# Tuning an antibody Fv against a DUF2442 protein

The target was a DUF2442 domain-containing protein from Pseudomonadota.

Target sequence: MHKHNIRQAKYHDGYKIFLGFDDGLKGIVDLKNFIFNNSFSAFKRLQDKNQFKNFILENHTLAWGNDLDLAPEFLYDLLKKTIKN

Starting Fv: VH: DVQLQESGPSLVKPSQTLSLTCSVTGDSITSSSWSWIRKFPGNRLEYMGYVDYDGDTYYNPSLKSRISITRDTSKNQYYLDLNSVTTEDTATYYCANRDLDYWGQGTLVTVSA VL: DIVLTQSPATLSVTPGNSVSLSCRASQSVYNILHWYQQKSHESPRLLIKFANELESGIPSRFSGSGSGTDFTLSINSVETEDFGMYFCQQEEAEPETFGGGTKLEIK

Co-folded model of the target and the binder:
Amino acid sequence: MHKHNIRQAKYHDGYKIFLGFDDGLKGIVDLKNFIFNNSFSAFKRLQDKNQFKNFILENHTLAWGNDLDLAPEFLYDLLKKTIKN
Amino acid sequence: DVQLQESGPSLVKPSQTLSLTCSVTGDSITSSSWSWIRKFPGNRLEYMGYVDYDGDTYYNPSLKSRISITRDTSKNQYYLDLNSVTTEDTATYYCANRDLDYWGQGTLVTVSA
Amino acid sequence: DIVLTQSPATLSVTPGNSVSLSCRASQSVYNILHWYQQKSHESPRLLIKFANELESGIPSRFSGSGSGTDFTLSINSVETEDFGMYFCQQEEAEPETFGGGTKLEIK
């Protein structure tokens, strides 16, 4: 089974990030709905844009320190749906 | 290292289909996404489209009714078909990966009566 | 489509001098703007991604700046191998588009 690794991530604006995966899938993902409409309290601090845009690539995915990260498969599926629409 | 090489005819008549092959070595075609780009006389570049690792395609709207990008995973090749060509389709055609950091050498295709 | 306008169309320079090449977008492309070099009879070569990120293996005399609609590629102390065409490219909006290019030539 092939894992989907993020090779590149660049802050765009708002709660959008340009992502590039190792298989060539790339584009802008919008995380606003996830950040504002989920029940995970750990992601609440990312509603502050200064904290949101201060991400790093760690273990081939988006991370914000303090063990806060997003599953690469979640991000991949979200981007795939965005492009398909 | 990934290497790409274009092949196909250098001369095509108007109204025919321009067909090109890109041969990929150093990586499996199913592990990435692959592009076609062309450069017109006068150095204007146009992104034509890509085929992704799933075989799904994206086509530049300016070409949508005329372009087809396909692949043959057993030969590790992908293809460009451009239908109903005119002299305005004369260009150097490049294959490249999706990130455009690996390019073929380019092949000049002239469309002339 | 987003139009990228490069200027000047041709830039003549004596080796050792520095130059700046302009790329202007018809609407904001934020930072999703890349620069390529193409020498005679060669394929394009990626120099800079996301306006200012130098690609591995590209000499440090190349640098990029700008965001939004106005972008600049700078070459400090031009060397003879730098002559050729330079293109900008945007990925903000589909279709991806390229600028018309700047030819860098010896004075």

All structures and binding outcomes described here were computed, and none was measured.

## CDR-H1, CDR-H3 and the light-chain loops

The first mutant combined H:serine 33 to aspartate, L:tyrosine 30 to arginine and L:glutamate 92 to aspartate. (H: and L: mark the binder's heavy and light chains, each numbered sequentially; target residues have no prefix.) H:Ser33 had hydrogen-bonded to the Asp23 backbone, L:Tyr30 had rested against His12 and Asp13, and L:Glu92 had hydrogen-bonded to His12. With these substitutions, binding was expected to fall far below that of the start. No reliable pose emerged, so repulsion between H:Asp33 and Asp23 was only one possible cause.

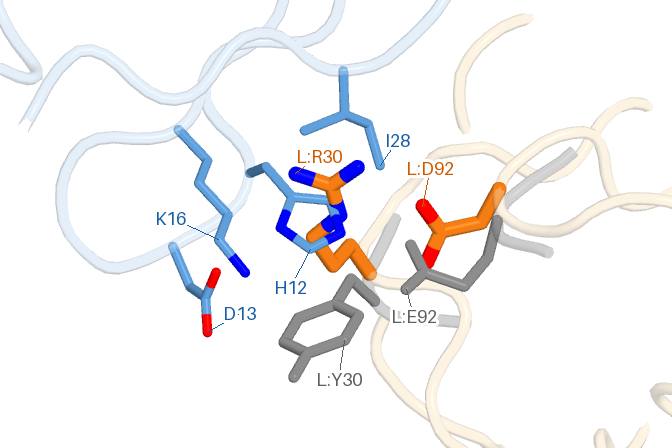
L:tyrosine 30 to arginine and L:glutamate 92 to aspartate overlaid on the earlier pose, with old side chains gray, new ones orange, and target His12, Asp13, Lys16 and Ile28 blue. Throughout, dashed lines are the polar contacts of just the one model drawn; the text follows the consensus of the predictions, so the two can differ.

Next came H:serine 32 to tyrosine, H:aspartate 99 to asparagine and L:tyrosine 30 to phenylalanine. H:Ser32 had only grazed Asp23 and Gly24, H:Asp99 had formed salt bridges with Arg7 and Lys26, and L:Tyr30 had hydrogen-bonded to Asp13. This form was predicted to grip the target more tightly and became the working design.

H:Tyr32 lay against Asp22 and Asp23, while L:Phe30 stayed on His12 and Asp13. H:Asn99 leaned on Arg7 and hydrogen-bonded to the backbone of Phe21 and Asp22, and H:Asp101 took over the Arg7 salt bridge. An amide can donate hydrogen bonds where a carboxylate cannot, which may have helped, although no substitution was tested alone.

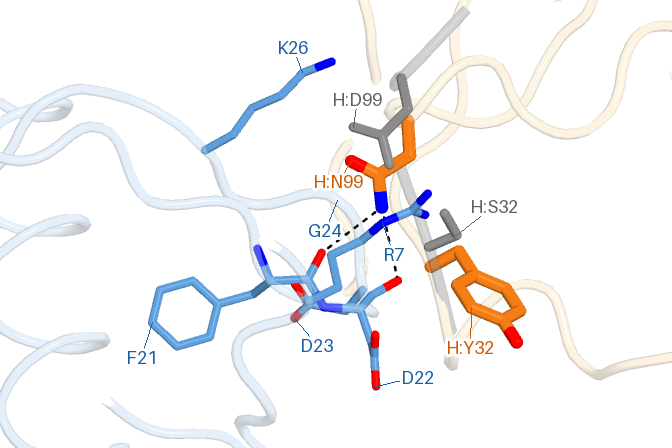
H:aspartate 99 to asparagine and H:serine 32 to tyrosine, with target Arg7, Phe21 through Gly24, and Lys26.

## Heavy-chain carboxylates near Lys80 and Arg7

H:aspartate 54 to serine was paired with H:aspartate 101 to threonine. These aspartates had formed salt bridges with Lys80 and Arg7, respectively. Predicted binding afterward was much weaker. H:Ser54 hardly reached Lys80, H:Thr101 made no lasting contact, and H:Asn99 let go of Arg7 and Phe21. Lost charge pairing probably mattered, but the two sites could not be separated.

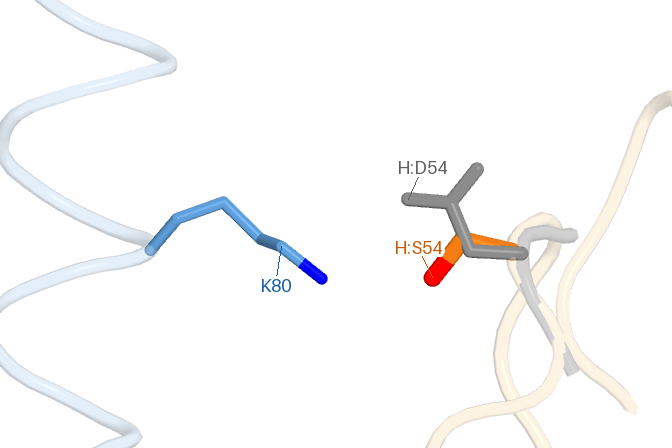
H:aspartate 54 to serine beside target Lys80.

Another mutant carried H:aspartate 52 to histidine and H:aspartate 101 to alanine. In the working design H:Asp52 only brushed Lys80, while H:Asp101 held Arg7. The computed outcome against that design was a loss. H:His52 met Asp23 and hydrogen-bonded to Tyr76, and new contacts elsewhere included a salt bridge from H:Asp56 to Lys80. However, H:Ala101 had no steady partner, and H:Asn99 again lost Arg7 and Phe21, suggesting that H:Asp101 helped position it.

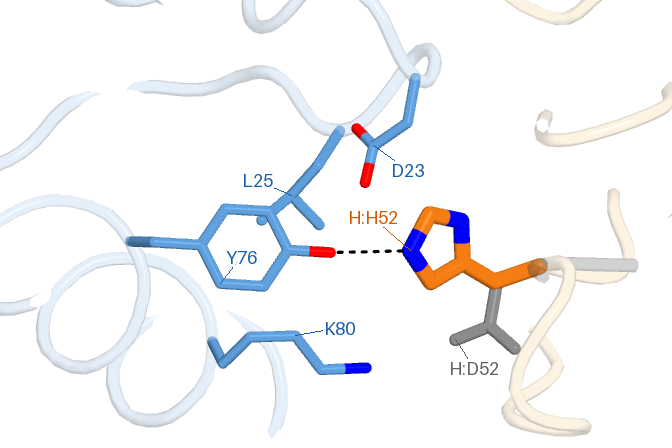
H:aspartate 52 to histidine among target Asp23, Leu25, Tyr76 and Lys80.

## The CDR3 loops around Lys26

H:arginine 98 to tyrosine came with the framework substitution L:lysine 49 to arginine. H:Arg98 had lain against Gly24 and Lys26, with a backbone hydrogen bond to the latter, while L:Lys49 had skimmed Gln8. Binding was expected to drop steeply relative to the working design, and the mutant could not be placed with confidence. H:Arg98 may have fitted well enough to offset the like charge of Lys26, though the framework change could also have contributed.

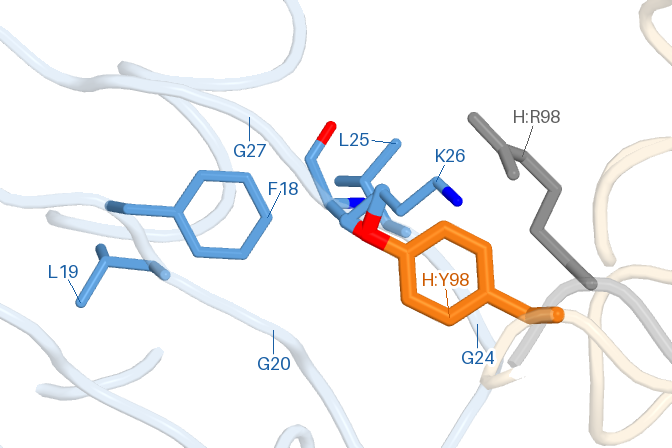
H:arginine 98 to tyrosine near target Phe18, Gly24 and Lys26.

L:glutamate 92 to leucine was tested alone, replacing a residue that both touched and hydrogen-bonded to His12. The leucine form was modelled as gripping far less tightly. L:Leu92 contacted Ile28 instead, and L:Glu96 gained a salt bridge to Lys26. Apparently neither made up for the polar contact with His12.

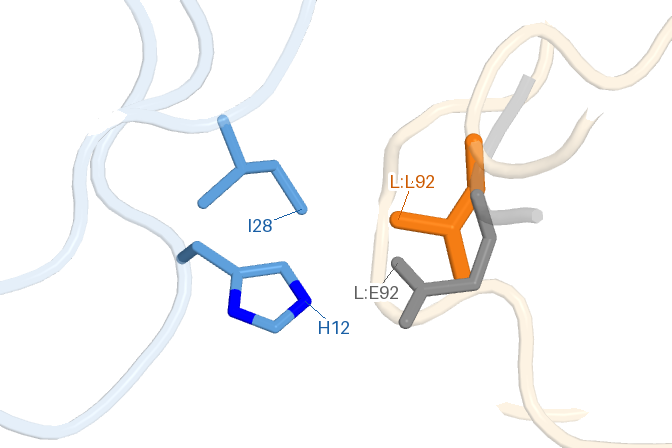
L:glutamate 92 to leucine with target His12 and Ile28.

L:phenylalanine 30 to serine was then combined with L:glutamate 91 to arginine. The ring had covered His12 and Asp13, and the glutamate had rested on Phe18 while pairing with Lys26. Binding was predicted to be far weaker, with no dependable pose. Reversing the charge beside Lys26 was a plausible cause, perhaps compounded by removing the ring.

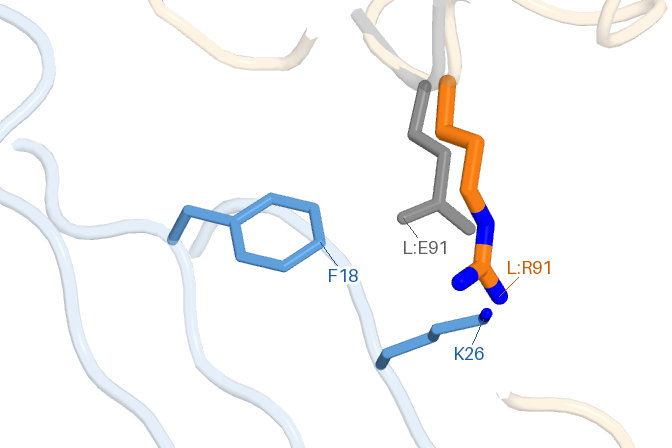
L:glutamate 91 to arginine overlaid on the earlier pose, beside target Phe18 and Lys26.

The next substitutions were H:tyrosine 32 to glycine and H:asparagine 99 to aspartate. The tyrosine had touched Asp22 and Asp23, and the asparagine had bonded to the Phe21 and Asp22 backbone. Compared with the working design, the prediction was a loss. H:Gly32 scarcely met Asp23, while H:Asp99 recovered its salt bridges to Arg7 and Lys26. Those bridges seemed to be worth less than the ring and the amide together.

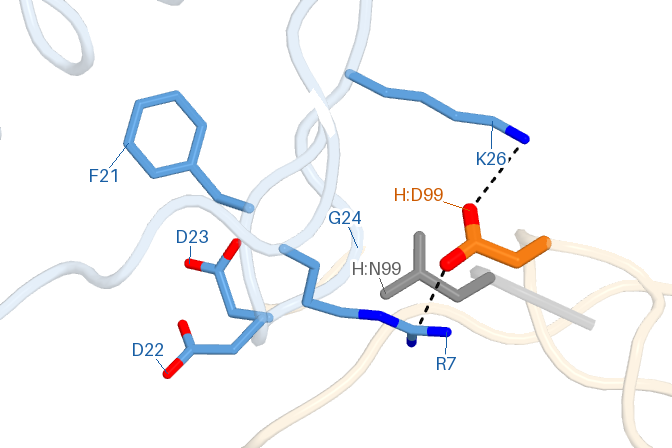
H:asparagine 99 to aspartate with target Arg7, Phe21, Asp22 and Lys26.

## The Arg7 to Lys10 strand and the Tyr76 helix

L:asparagine 31 to glutamine lengthened a side chain that sat against Lys10. Binding was expected to increase, and this mutant became the working design. L:Gln31 still touched Lys10, and neighbouring L:Ile32 now did too. The extra methylene probably allowed a closer fit around the lysine.

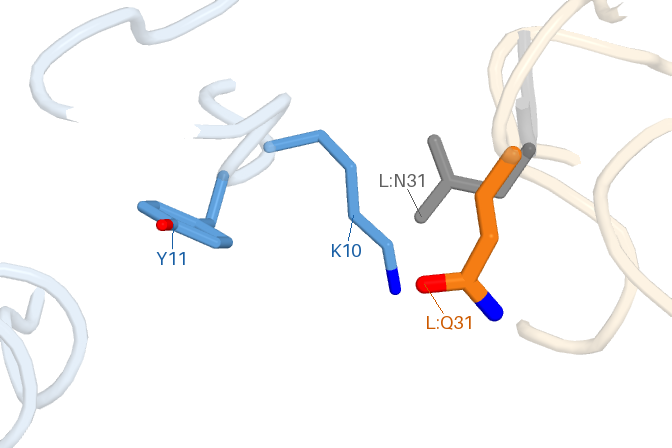
L:asparagine 31 to glutamine beside target Lys10 and Tyr11.

On that background came H:tyrosine 53 to histidine, H:asparagine 99 to glutamine and L:phenylalanine 30 to arginine. H:Tyr53 had contacted Asp23, Tyr76 and Lys80; H:Asn99 had engaged Arg7, Phe21 and Asp22; and L:Phe30 had covered His12 and Asp13. The predicted grip was much looser.

H:His53 hydrogen-bonded to Asp23 and Tyr76 but missed Lys80. H:Gln99 kept the Asp22 bond and touched Gly24 but lost Arg7 and Phe21. L:Arg30 formed a salt bridge with Asp13, while L:Ile32 came off His12. These scattered losses may have outweighed the new charge pair.

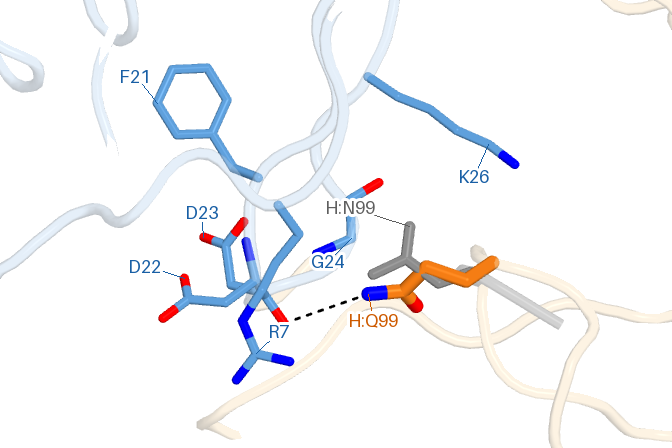
H:asparagine 99 to glutamine with target Arg7, Phe21, Asp22 and Gly24.

L:phenylalanine 50 to arginine replaced a ring nestled against Gln8, Lys10 and Phe18. Computed binding after this single substitution was much weaker, and no trustworthy pose was found. Arginine likely gave up aromatic packing while bringing positive charge close to Lys10.

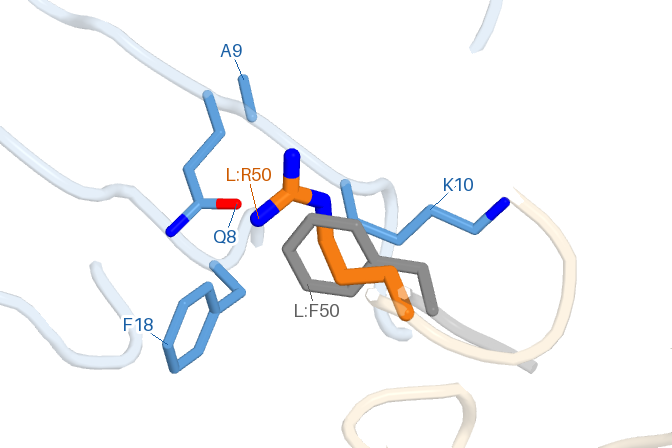
L:phenylalanine 50 to arginine overlaid on the earlier pose, with target Gln8, Ala9, Lys10 and Phe18.

H:asparagine 99 to tyrosine was tried with L:glutamate 91 to leucine. The asparagine had bonded to Phe21 and Asp22, and the glutamate had engaged Phe18 and Lys26. The modelled outcome was a large loss against the working design. H:Tyr99 spread over Arg7, Gln8, Gly24 and Lys26 and hydrogen-bonded to the Gly20 and Phe21 backbone. L:Leu91 still touched Lys26 but lost the salt bridge and Phe18. A broader footprint did not suffice, perhaps because Lys26 was now enclosed without its countercharge.

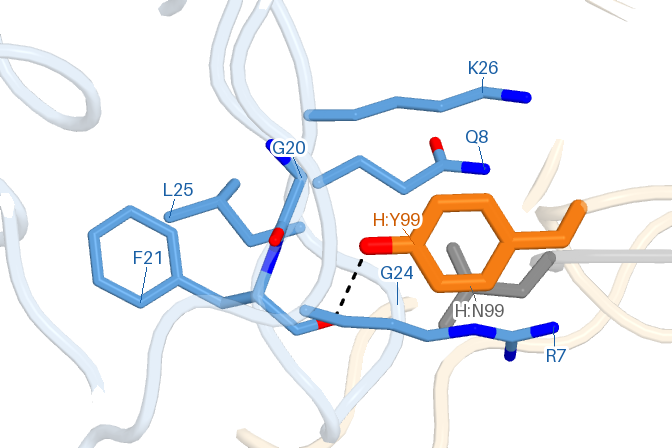
H:asparagine 99 to tyrosine among target Arg7, Gln8, Gly20, Phe21, Gly24 and Lys26.

A further mutant joined H:tyrosine 53 to histidine, L:glutamate 53 to isoleucine and L:glutamate 92 to aspartate. The tyrosine had touched Asp23, Tyr76 and Lys80, while the glutamates had engaged Lys10 and His12, respectively. Binding was expected to decrease. H:His53 again missed Lys80, L:Ile53 only grazed Lys10, and L:Asp92 kept the His12 hydrogen bond without the packing. H:Asn99 also lost its bond to Asp22. The missing Lys10 salt bridge and the shorter side chains could each have contributed.

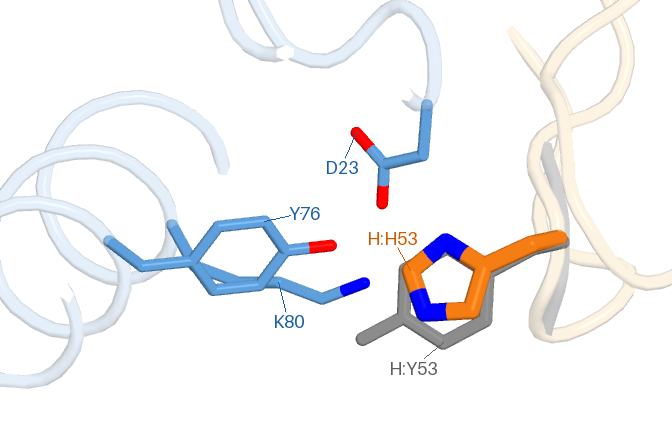
H:tyrosine 53 to histidine with target Asp23, Tyr76 and Lys80.

## CDR-L1 at His12 and CDR-H3 at Arg7

H:aspartate 101 to tyrosine accompanied L:phenylalanine 30 to tyrosine. The aspartate had paired with Arg7, and the phenylalanine had lain on His12 and Asp13. This form was predicted to hold the target less tightly. L:Tyr30 kept the same neighbours, whereas H:Tyr101 merely leaned on Arg7. H:Asn99 lost Arg7 and Asp22, and H:Asp56 lost a salt bridge to Lys84. The missing charge opposite Arg7 was a plausible cause.

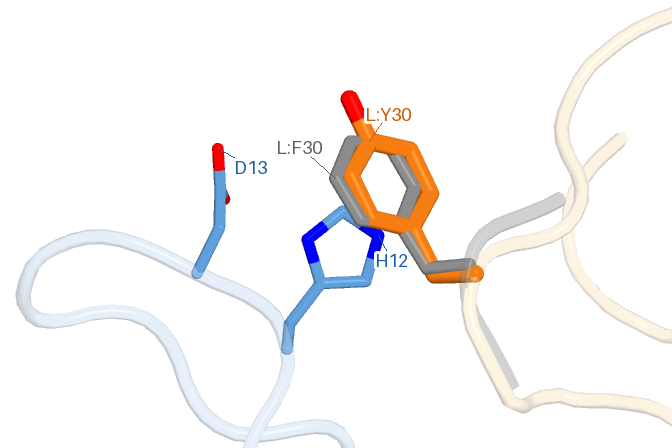
L:phenylalanine 30 to tyrosine beside target His12 and Asp13.

L:phenylalanine 30 to tyrosine was then made alone, on the ring facing His12 and Asp13. Predicted binding was about the same, and the working design kept phenylalanine. The ring contacts persisted, although the Lys84 bridge again disappeared. The hydroxyl and that bridge therefore seemed to matter little, pointing to H:Tyr101 as the source of the preceding loss.

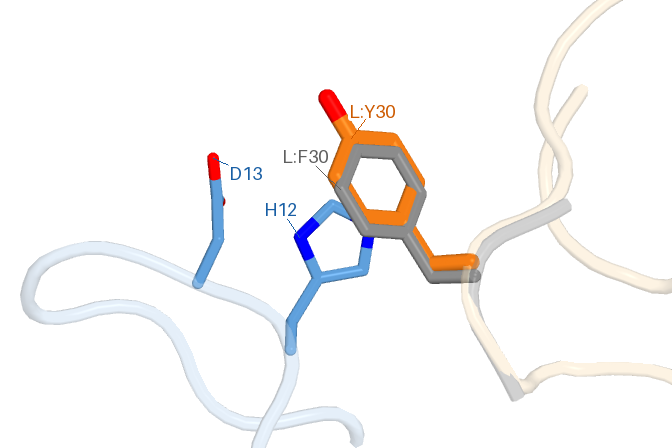
L:phenylalanine 30 to tyrosine, with target His12 and Asp13 drawn.

## CDR-H1 and CDR-H2 between Asp23 and Lys80

H:serine 33 to glycine was combined with H:aspartate 52 to leucine. The serine had bonded to the Asp23 backbone through both its main chain and its hydroxyl, while the aspartate by now had no steady contact. The computed outcome was a gain over the working design, and both substitutions were kept.

H:Gly33 retained the main-chain bond, H:Leu52 settled against Lys80, and H:Asp56 formed a salt bridge with that lysine. H:Tyr53 gave up its Asp23 contact and its hydrogen bond to Tyr76. Leucine may have suited the aliphatic stem of Lys80 better than an idle carboxylate did, but its effect could not be separated from the glycine's.

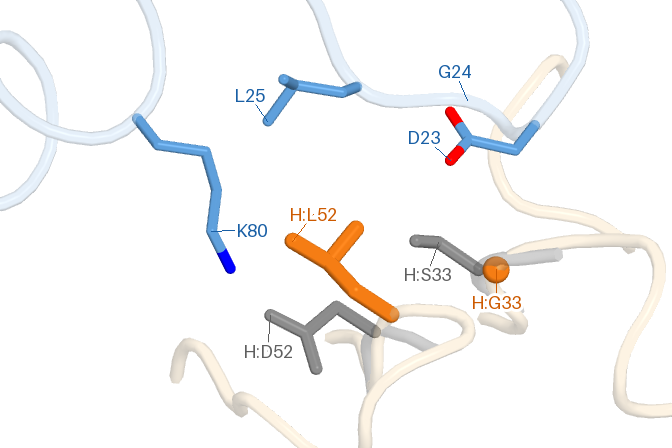
H:serine 33 to glycine and H:aspartate 52 to leucine, with target Asp23, Gly24, Leu25 and Lys80.

## The whole interface

That mutant was the best overall, with a confidently modelled interface and predicted binding far stronger than the start's. It carried H:Tyr32, H:Gly33, H:Leu52, H:Asn99, L:Phe30 and L:Gln31.

Final Fv: VH: DVQLQESGPSLVKPSQTLSLTCSVTGDSITSYGWSWIRKFPGNRLEYMGYVLYDGDTYYNPSLKSRISITRDTSKNQYYLDLNSVTTEDTATYYCANRNLDYWGQGTLVTVSA VL: DIVLTQSPATLSVTPGNSVSLSCRASQSVFQILHWYQQKSHESPRLLIKFANELESGIPSRFSGSGSGTDFTLSINSVETEDFGMYFCQQEEAEPETFGGGTKLEIK

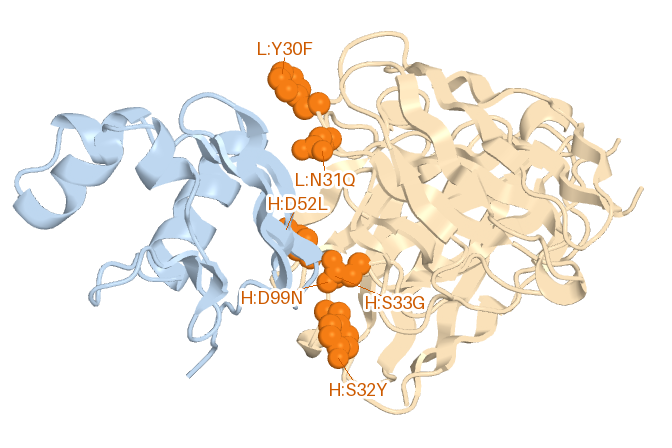
The final complex, with the target pale blue, the binder pale orange and side chains that differ from the start as orange spheres.

The predictions favored carboxylates facing the target's basic residues: H:Asp54 and H:Asp56 at Lys80, H:Asp101 at Arg7, L:Glu53 at Lys10 and L:Glu91 at Lys26, along with L:Glu92 at His12. Acid was not preferred everywhere, since the best combination had a short amide at H:99 for the Phe21 and Asp22 backbone and a leucine at H:52 against Lys80.

For packing, they favored L:Phe50 and L:Ile32 around Phe18, L:Gln31 on Lys10, H:Tyr53 on Tyr76, and either phenylalanine or tyrosine at L:30. H:Arg98 and a small, neutral residue at H:33 supplied backbone hydrogen bonds to Lys26 and Asp23, respectively.

The clearest things to avoid were arginine at L:50 and leucine at L:92, each tested alone. Combined mutants also argued against removing the charge at H:101 or L:91, shortening H:Tyr53 to histidine, or enlarging H:Asn99 for the sake of extra contact.